The target is an SLBB domain-containing protein from Pseudomonadota.

Target sequence: LGELRTMQVFVMGDAYKPGAYTVSALTTISQAIYYSGGFSESGALRDIQLKRGGQVIRKLDMYDLLLKGDASTDARLLPDDVVLIGSVRDTVSLDGEINRPAIYEVKPGETYKQVVQMAGG

Starting binder sequence: SLREEIEELQKEMNKVVLEWLFLVIERRFNGISEKGEEMMKNLQKKFDELKERLQKAIEEIEKEQ

Backbone model:
Amino acid sequence: LGELRTMQVFVMGDAYKPGAYTVSALTTISQAIYYSGGFSESGALRDIQLKRGGQVIRKLDMYDLLLKGDASTDARLLPDDVVLIGSVRDTVSLDGEINRPAIYEVKPGETYKQVVQMAGG
Amino acid sequence: SLREEIEELQKEMNKVVLEWLFLVIERRFNGISEKGEEMMKNLQKKFDELKERLQKAIEEIEKEQ
């Protein structure tokens, strides 16, 4: 039963410190990313995959959690789960017409309005 | 109860992680002040305290089983 209280998970890809982590059985995807130190310079905030048994079982977009307050895609981990952080691909720079000018990751099909809405969040 | 404490600790830990991640993102794109860096360190300290309390609560439940 001690094994049910700690487990090994992996944070890989473009994490700040990719590697294996011994964590509690209550640990979530976001907490695992925290343990890894977060995202590398190239780490995609919006391209995070949870892999279990070699299969992608869930995709997480940190903008949902951090900007929209939507935790529905964050989930508890199981032993040997892999949290895979992808590489940033498409970004836009929002300037001048926004209270919070910055570089934002975008997904295919997202409109200017949708990106501006996320930036106010 | 220990189960209620574990649930509350998990909620607090999730909140701390999200606040910390928000500051990591801010630092990456805009930089953060010395005060912001201090906030990140304080959040990490708080997470460590919550983690310790969570571990103790889990161990106590295991003793009761």
């Amino acid at each position: 039963l001690g094994e049910l209280r700690t487990m090994q998970v992996f944070v890989m890809g473009d994490a700040y410190k990719p590697g294996a982590y011994t964590v509690s059985a209550l640990t979530t995807i976001s907490q695992a990313i925290y343990y890894s130190g977060g995202f590398s310079e190239s780490g995609a905030l919006r391209d995070i995959q949870l892999k279990r048994g070699g299969q992608v079982i869930r995709k997480l977009d940190m903008y949902d959690l951090l900007l929209k307050g939507d935790a529905s895609t964050d989930a508890r981990l199981l032993p040997d789960d892999v949290v895979l952080i992808g590489s940033v691909r498409d970004t836009v720079s929002l300037d001048g017409e926004i209270n919070r000018p910055a570089i934002y990751e975008v997904k295919p099909g997202e409109t200017y309005k949708q990106v501006v809405q996320m930036a106010g969040g | 109860s220990l189960r209620e404490e574990i649930e509350e600790l998990q909620k607090e830990m999730n909140k701390v992680v999200l606040e910390w991640l928000f500051l990591v993102i801010e630092r990456r794109f805009n930089g953060i002040s010395e005060k912001g860096e201090e906030m990140m360190k304080n959040l990490q300290k708080k997470f460590d305290e919550l983690k310790e309390r969570l571990q103790k609560a889990i161990e106590e439940i295991e003793k009761e089983q």

Every structure here, and every verdict on binding, is computed by a structure prediction model that scores the interface; nothing was measured.

The first mutant is Q10K/L18A, with both mutations on the binder's first helix. In the starting design, the reference for now, Q10 hydrogen-bonds to the backbone of target L26 and packs against it, while L18 packs on target L65 and L66. The pair is predicted to be severely damaging, so the reference stands. K10 holds no lasting contact, A18 only grazes the two leucines, and the whole pose shifts. Alanine is probably too small to fill the space leucine occupied, though the two mutations cannot be separated.

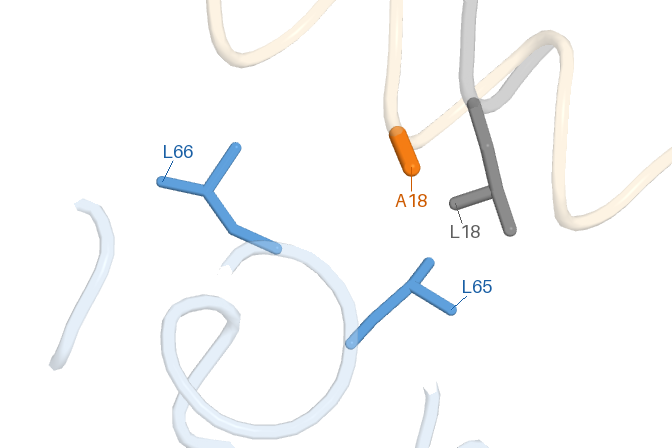
Close-up of L18A, with the old side chain in gray, the new one in orange and target residues L65 and L66 in blue. Dashes in these pictures mark polar contacts in a single prediction; only those that persist from model to model count as bonds in the text.

L18M/F22Y returns to helix 1. L18 packs on target L65 and L66, and F22 on target R100. This mutant comes out ahead in the prediction and becomes the new reference. M18 keeps both leucine contacts, Y22 touches L66 and R100 only lightly, and the neighboring F29 now also reaches target L45. Methionine, long and nonpolar, plausibly suits the leucine pair; what tyrosine contributes is unclear.

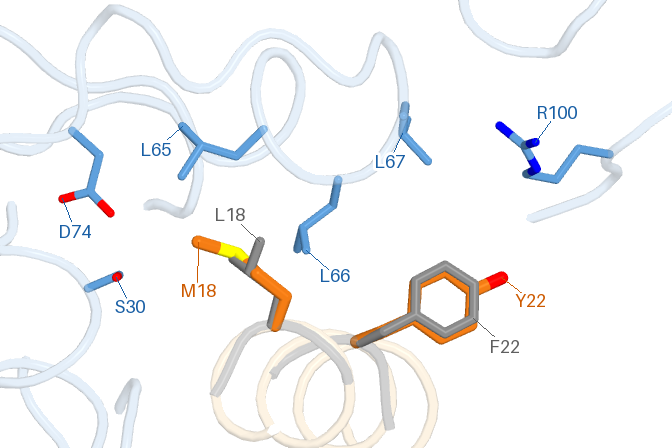
Close-up of L18M and F22Y beside target residues S30, L65, L66, L67, D74 and R100.

V17M/L21Q alters two neighbors on one face of helix 1. V17 packs on target S30, Q31 and Y34; L21 makes light contact with S30, I33, F39, M62 and L66. The mutant is computed to be highly unfavorable, and the reference is kept. The model cannot place either new side chain with confidence, so the contacts explain little. One likely factor is glutamine's polarity among the target's nonpolar I33, F39, M62 and L66.

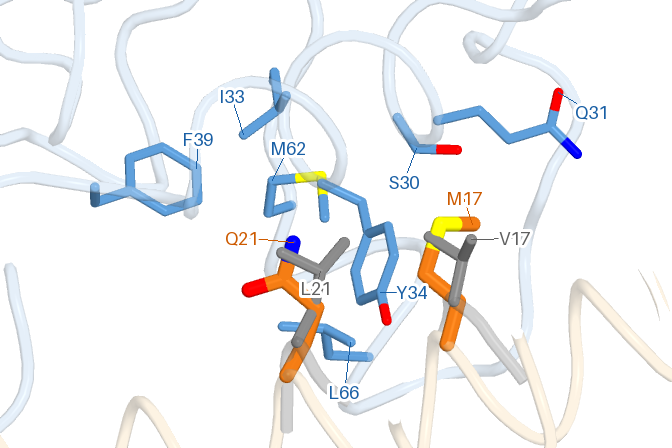
Close-up of V17M and L21Q beside target residues S30, Q31, I33, Y34, F39, M62 and L66.

N14E/K51M changes both helices. N14, on helix 1, hydrogen-bonds to target Q31; K51, on helix 2, lightly touches target Y35. The mutant comes out behind in the prediction and is set aside. E14 merely brushes T28 and Q31, and M51 brushes L4 and Y35. Binder R28 gains a salt bridge with target E105, but Q10 loses its hydrogen bond to L26 and E62 its salt bridge with target R5. The lost polar contacts probably outweigh the gain.

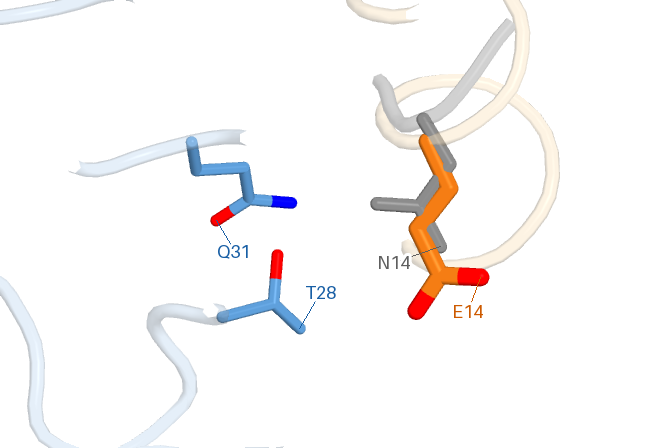
Close-up of N14E beside target residues T28 and Q31.

In L21N/I25T, two nonpolar side chains on helix 1 give way to smaller, polar ones. L21 lightly touches the target's S30, I33, F39, M62 and L66, and I25 packs on target L45. The change is predicted to be very damaging, and the reference does not move. N21 packs on M62 and T25 still packs on L45, yet M18 lets go of L66 and F29 of L45. Polar groups are probably a poor match for this largely nonpolar surface.

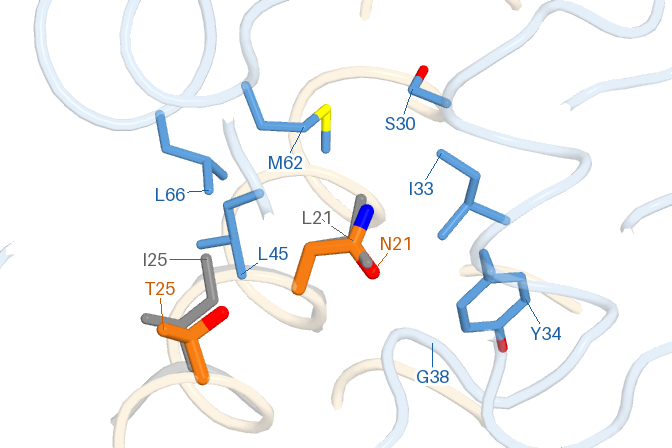
Close-up of L21N and I25T beside target residues S30, I33, Y34, G38, L45, M62 and L66.

L21F/R28Q enlarges one side chain and removes the charge from another. L21 rests lightly on the nonpolar patch just described; R28, near the end of helix 1, hydrogen-bonds to the backbone of target S40, E41 and G43. This mutant falls far behind in the prediction and is not carried forward. F21 packs broadly, on I33, Y34, F39, M62 and L66, but Q28 only skims E41 and L45. The loss of arginine's hydrogen bonds probably matters more than the added aromatic contact.

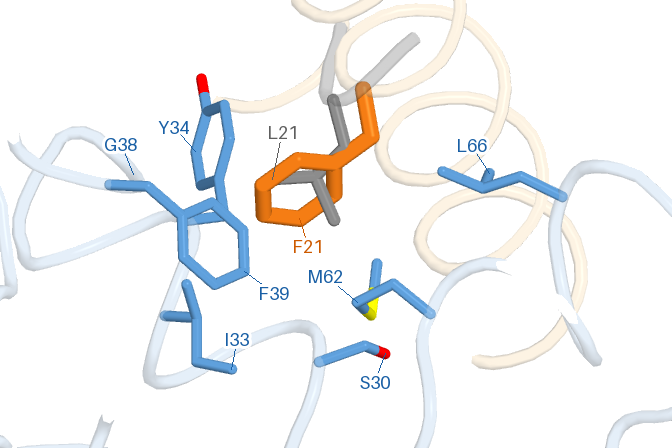
Close-up of L21F beside target residues S30, I33, Y34, G38, F39, M62 and L66.

Q10S/D48T shortens a polar residue on helix 1 and removes a charge on helix 2. Q10 hydrogen-bonds to the backbone of target L26, and D48 barely meets target Y34. The mutant is predicted to be tolerated, with almost no net change, and the reference stays. S10 only grazes L26, Q31 and R76, and T48 has no stable contact. R28 gains a salt bridge with target E105 while E62 loses its own with R5, so gains and losses may roughly cancel.

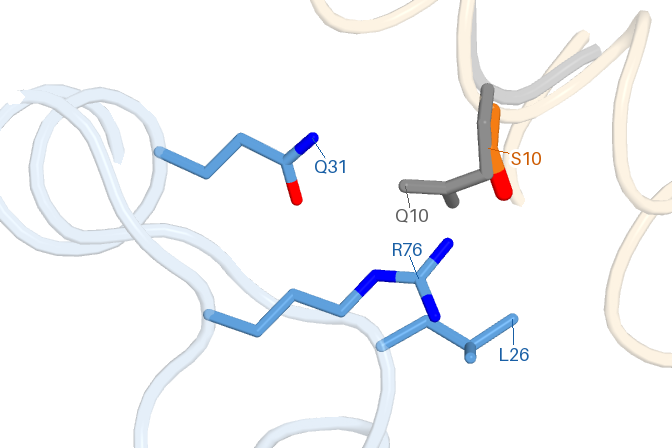
Close-up of Q10S beside target residues L26, Q31 and R76.

K51I/L54R swaps characters on helix 2: a charged residue becomes nonpolar and a nonpolar one charged. K51 lightly touches target Y35, and L54 packs on target L26. The pair is computed to be unfavorable, so the reference is unchanged. I51 packs on Y35, but R54 makes only loose contact with S24, L26, Q31 and Y35, and E62 again loses its salt bridge with R5. A charged side chain is probably a weak substitute for leucine against L26.

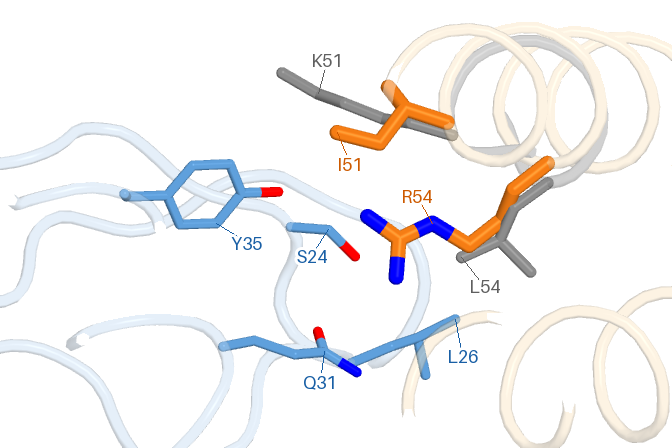
Close-up of K51I and L54R beside target residues S24, L26, Q31 and Y35.

V17A/F47L trims one nonpolar side chain on each helix. V17 packs on target S30, Q31 and Y34, and F47, on helix 2, packs on target Y34 and Y35. The mutant is predicted to be highly damaging, and the reference remains. A17 has no lasting contact, L47 keeps Y34 but loses Y35, and the pose shifts, costing R28 its contacts with E41. The smaller side chains probably leave the tyrosines less well covered.

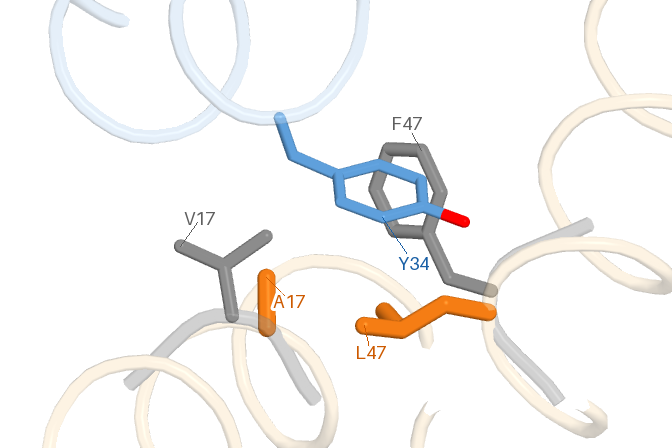
Close-up of V17A and F47L beside target residue Y34, with the old binder laid onto the new pose.

Q10N/F29Q works at two distant points on helix 1. Q10 hydrogen-bonds to the backbone of target L26 and packs on it; F29 packs on target L45 and I103. The mutant is computed to be favorable and becomes the reference. N10 keeps both L26 contacts and adds a hydrogen bond to Q31, while Q29 hydrogen-bonds to Y63 and R100 and packs on A102. Polar side chains seem to suit both places, although the two effects are not separated.

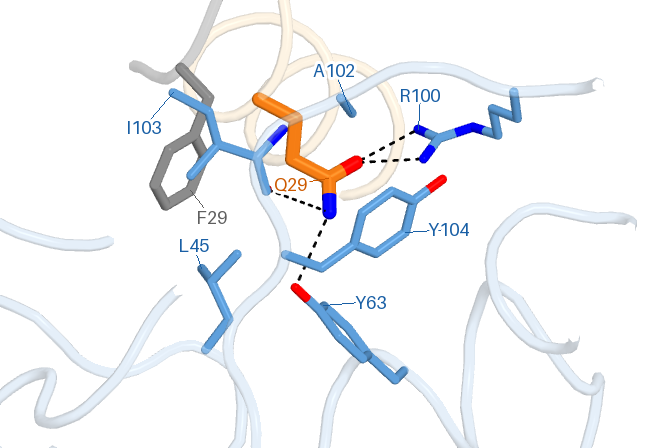
Close-up of F29Q beside target residues L45, Y63, R100, A102, I103 and Y104.

M13G/K51F removes a side chain from helix 1 and puts an aromatic ring on helix 2. M13 only brushes target Q31; K51 packs on target Y35. The mutant comes out behind in the prediction, and the reference holds. F51 still packs on Y35, and Q44 (through its backbone) and D48 gain hydrogen bonds to Y34. N10, however, loses its hydrogen bonds to L26 and Q31, which may be the larger effect.

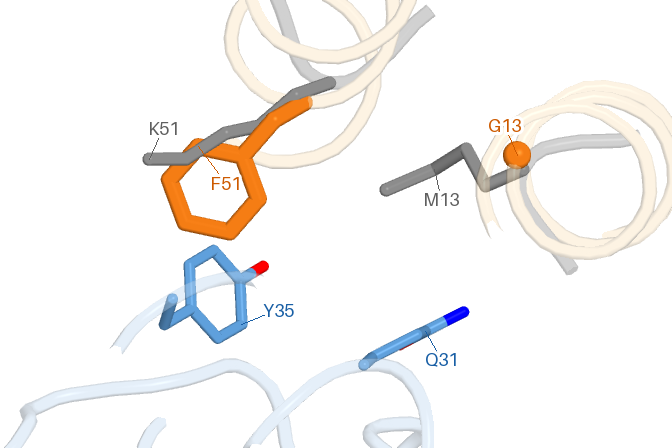
Close-up of M13G and K51F beside target residues Q31 and Y35.

R28P/K51Y touches both helices. R28 hydrogen-bonds to the backbone of target S40 and G43, packs on L45 and forms a salt bridge with E105; K51 packs on target Y35. The prediction is strongly unfavorable, and the reference is kept. Y51 still packs on Y35, whereas P28 merely grazes I103. Proline has neither the charge nor the hydrogen-bonding side chain of arginine, a likely reason for much of the loss.

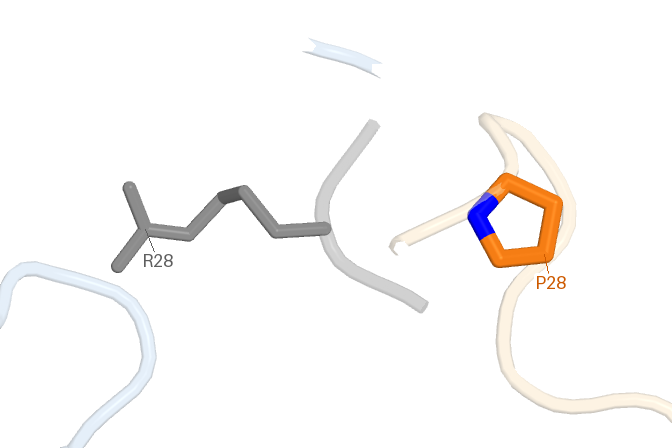
Close-up of R28P, with the old binder laid onto the new pose and no target residue close enough to be drawn.

W20T/Q29M is confined to helix 1. W20 packs on target Y34, G37 and G38; Q29 hydrogen-bonds to target Y63 and R100 and packs on A102. The mutant is predicted to be heavily damaging and is dropped. T20 retains only Y34. M29 packs on Y63, A102 and Y104 but cannot replace the side-chain hydrogen bonds, and that lost polarity is one plausible cause.

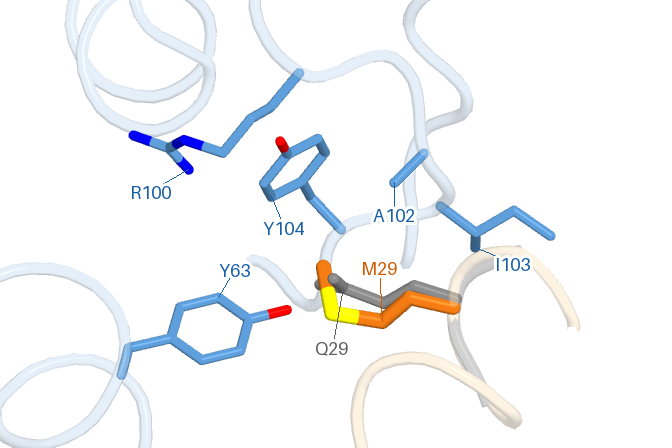
Close-up of Q29M beside target residues Y63, R100, A102, I103 and Y104.

V17T/L21F again alters the neighbors on helix 1. V17 packs on target S30, Q31 and Y34, and L21 on S30 and M62. The pair is computed to be unfavorable, leaving the reference in place. T17 holds only Y34, while F21 spreads over S30, I33, Y34, F39 and M62. N10 loses its hydrogen bonds to L26 and Q31, so the wider aromatic contact may come at the expense of polar ones.

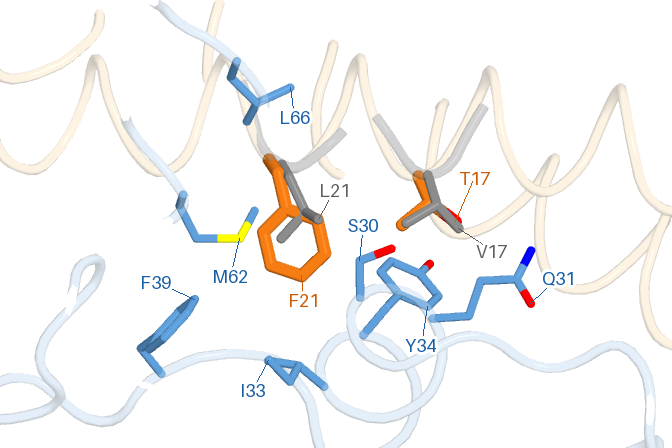
Close-up of V17T and L21F beside target residues S30, Q31, I33, Y34, F39 and M62.

Q44F/K51L makes helix 2 more nonpolar. Q44 packs on target Y34, and K51 on target Y35. The mutant comes out behind in the prediction and goes no further. F44 still packs on Y34, L51 only skims Y35, and N10 loses its hydrogen bond to L26. These modest changes do not fully explain the result.

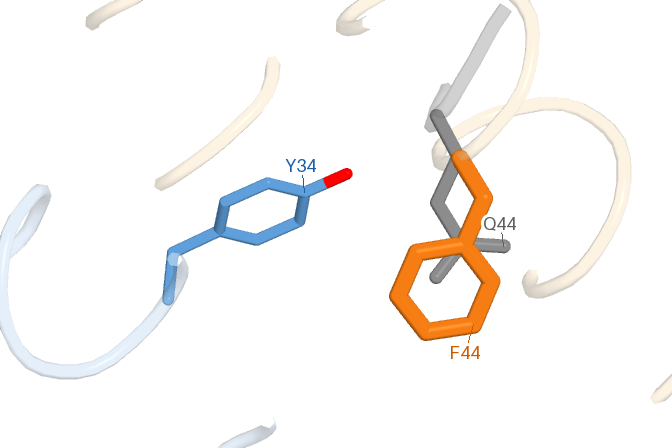
Close-up of Q44F beside target residue Y34.

M18L/L21F pairs two nonpolar exchanges on helix 1. M18 packs on target L65 and L66, and L21 on S30 and M62. The mutant is predicted to be disadvantageous, and the reference stays. L18 keeps both leucines and F21 gains I33, Y34 and F39, but E26 loses its salt bridge with target R100 and Q29 its hydrogen bond to Y63. Those polar losses probably offset the extra packing.

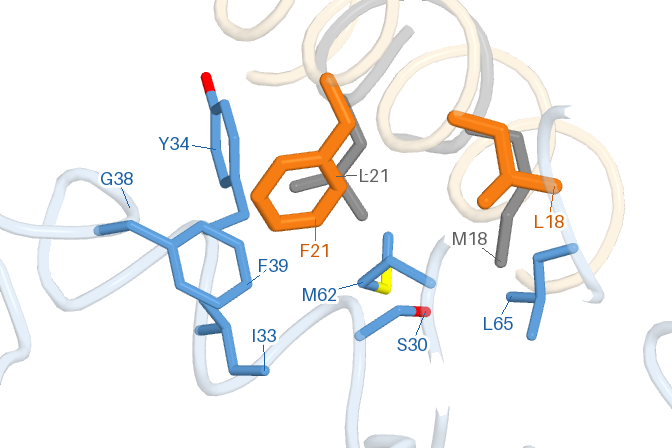
Close-up of M18L and L21F beside target residues S30, I33, Y34, G38, F39, M62 and L65.

W20K/I25M replaces an aromatic residue with a charged one and a branched side chain with a longer, flexible one, both on helix 1. W20 packs on target Y34, G37 and G38; I25 packs on M62 and L66. The mutant is predicted to be advantageous and becomes the reference. K20 keeps Y34 alone, while M25 reaches L45, Y63, L66 and L67. Methionine's length probably helps it cover this nonpolar area, but lysine's share is unknown.

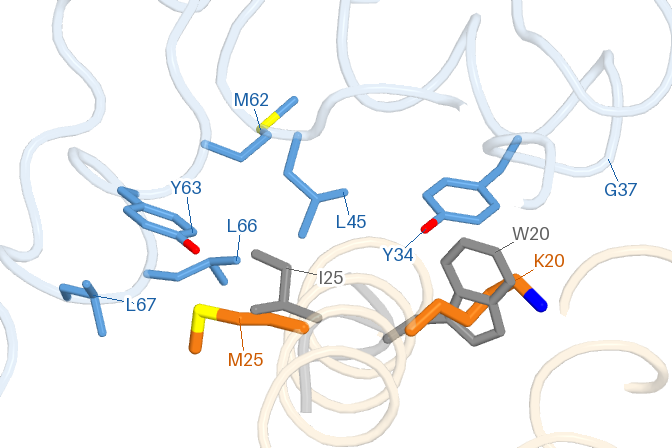
Close-up of W20K and I25M beside target residues Y34, G37, L45, M62, Y63, L66 and L67.

Y22F/L54R changes one residue on each helix. Y22 lightly touches target L66, and L54 lightly touches S24 and Y35. The mutant falls far behind in the prediction, so the reference stands. F22 has no stable contact, and R54 hydrogen-bonds to the backbone of T22. The pose shifts, and N10 loses its packing on L26 and its hydrogen bond to Q31. The new arginine contact evidently does not make up for the rearrangement, whose cause the contacts do not settle.

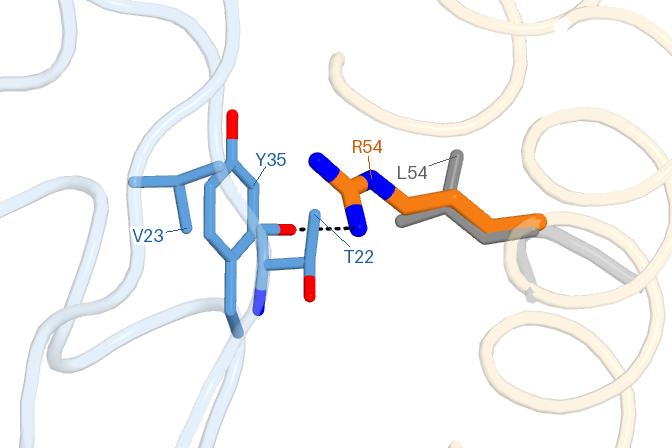
Close-up of L54R beside target residues T22, V23 and Y35, with the old binder laid onto the new pose.

The overall best is therefore the W20K/I25M mutant, which also carries Q10N, L18M, F22Y and F29Q. It is predicted to be far better than the starting design.

Best binder sequence: SLREEIEELNKEMNKVVMEKLYLVMERRQNGISEKGEEMMKNLQKKFDELKERLQKAIEEIEKEQ

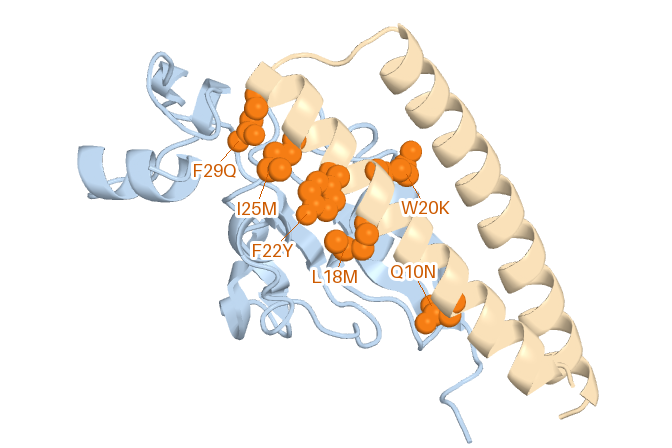
The whole final complex, with the target in pale blue, the binder in pale orange and the side chains that differ from the start as orange spheres.

For this target, the predictions favor a binder whose first helix carries most of the interface. Its center should be nonpolar: valine at 17, leucine at 21, and methionine at 18 and 25, facing target Y34, L45, M62 and L65 to L67. Polar or much smaller replacements there came out behind, and so did phenylalanine at 21 despite its wider contact, though always alongside a second mutation. The ends of the helix call for polar groups. Asparagine at 10 and 14 can hydrogen-bond to Q31, and arginine at 28 can engage the backbone of S40 and G43 and the acidic E105; both replacements tried at 28 came with large predicted losses. Glutamine at 29 is favored over phenylalanine and methionine, again only in paired tests. On the second helix, phenylalanine at 47 covers Y34 and Y35, and lysine at 51 outlasted every nonpolar or aromatic alternative tried, even those that still packed on Y35. Arginine at 54 is best avoided. Position 20 remains uncertain: lysine was accepted and threonine was not, each with a partner mutation. More broadly, added contact area is a poor guide here if it costs the polar contacts at the edges.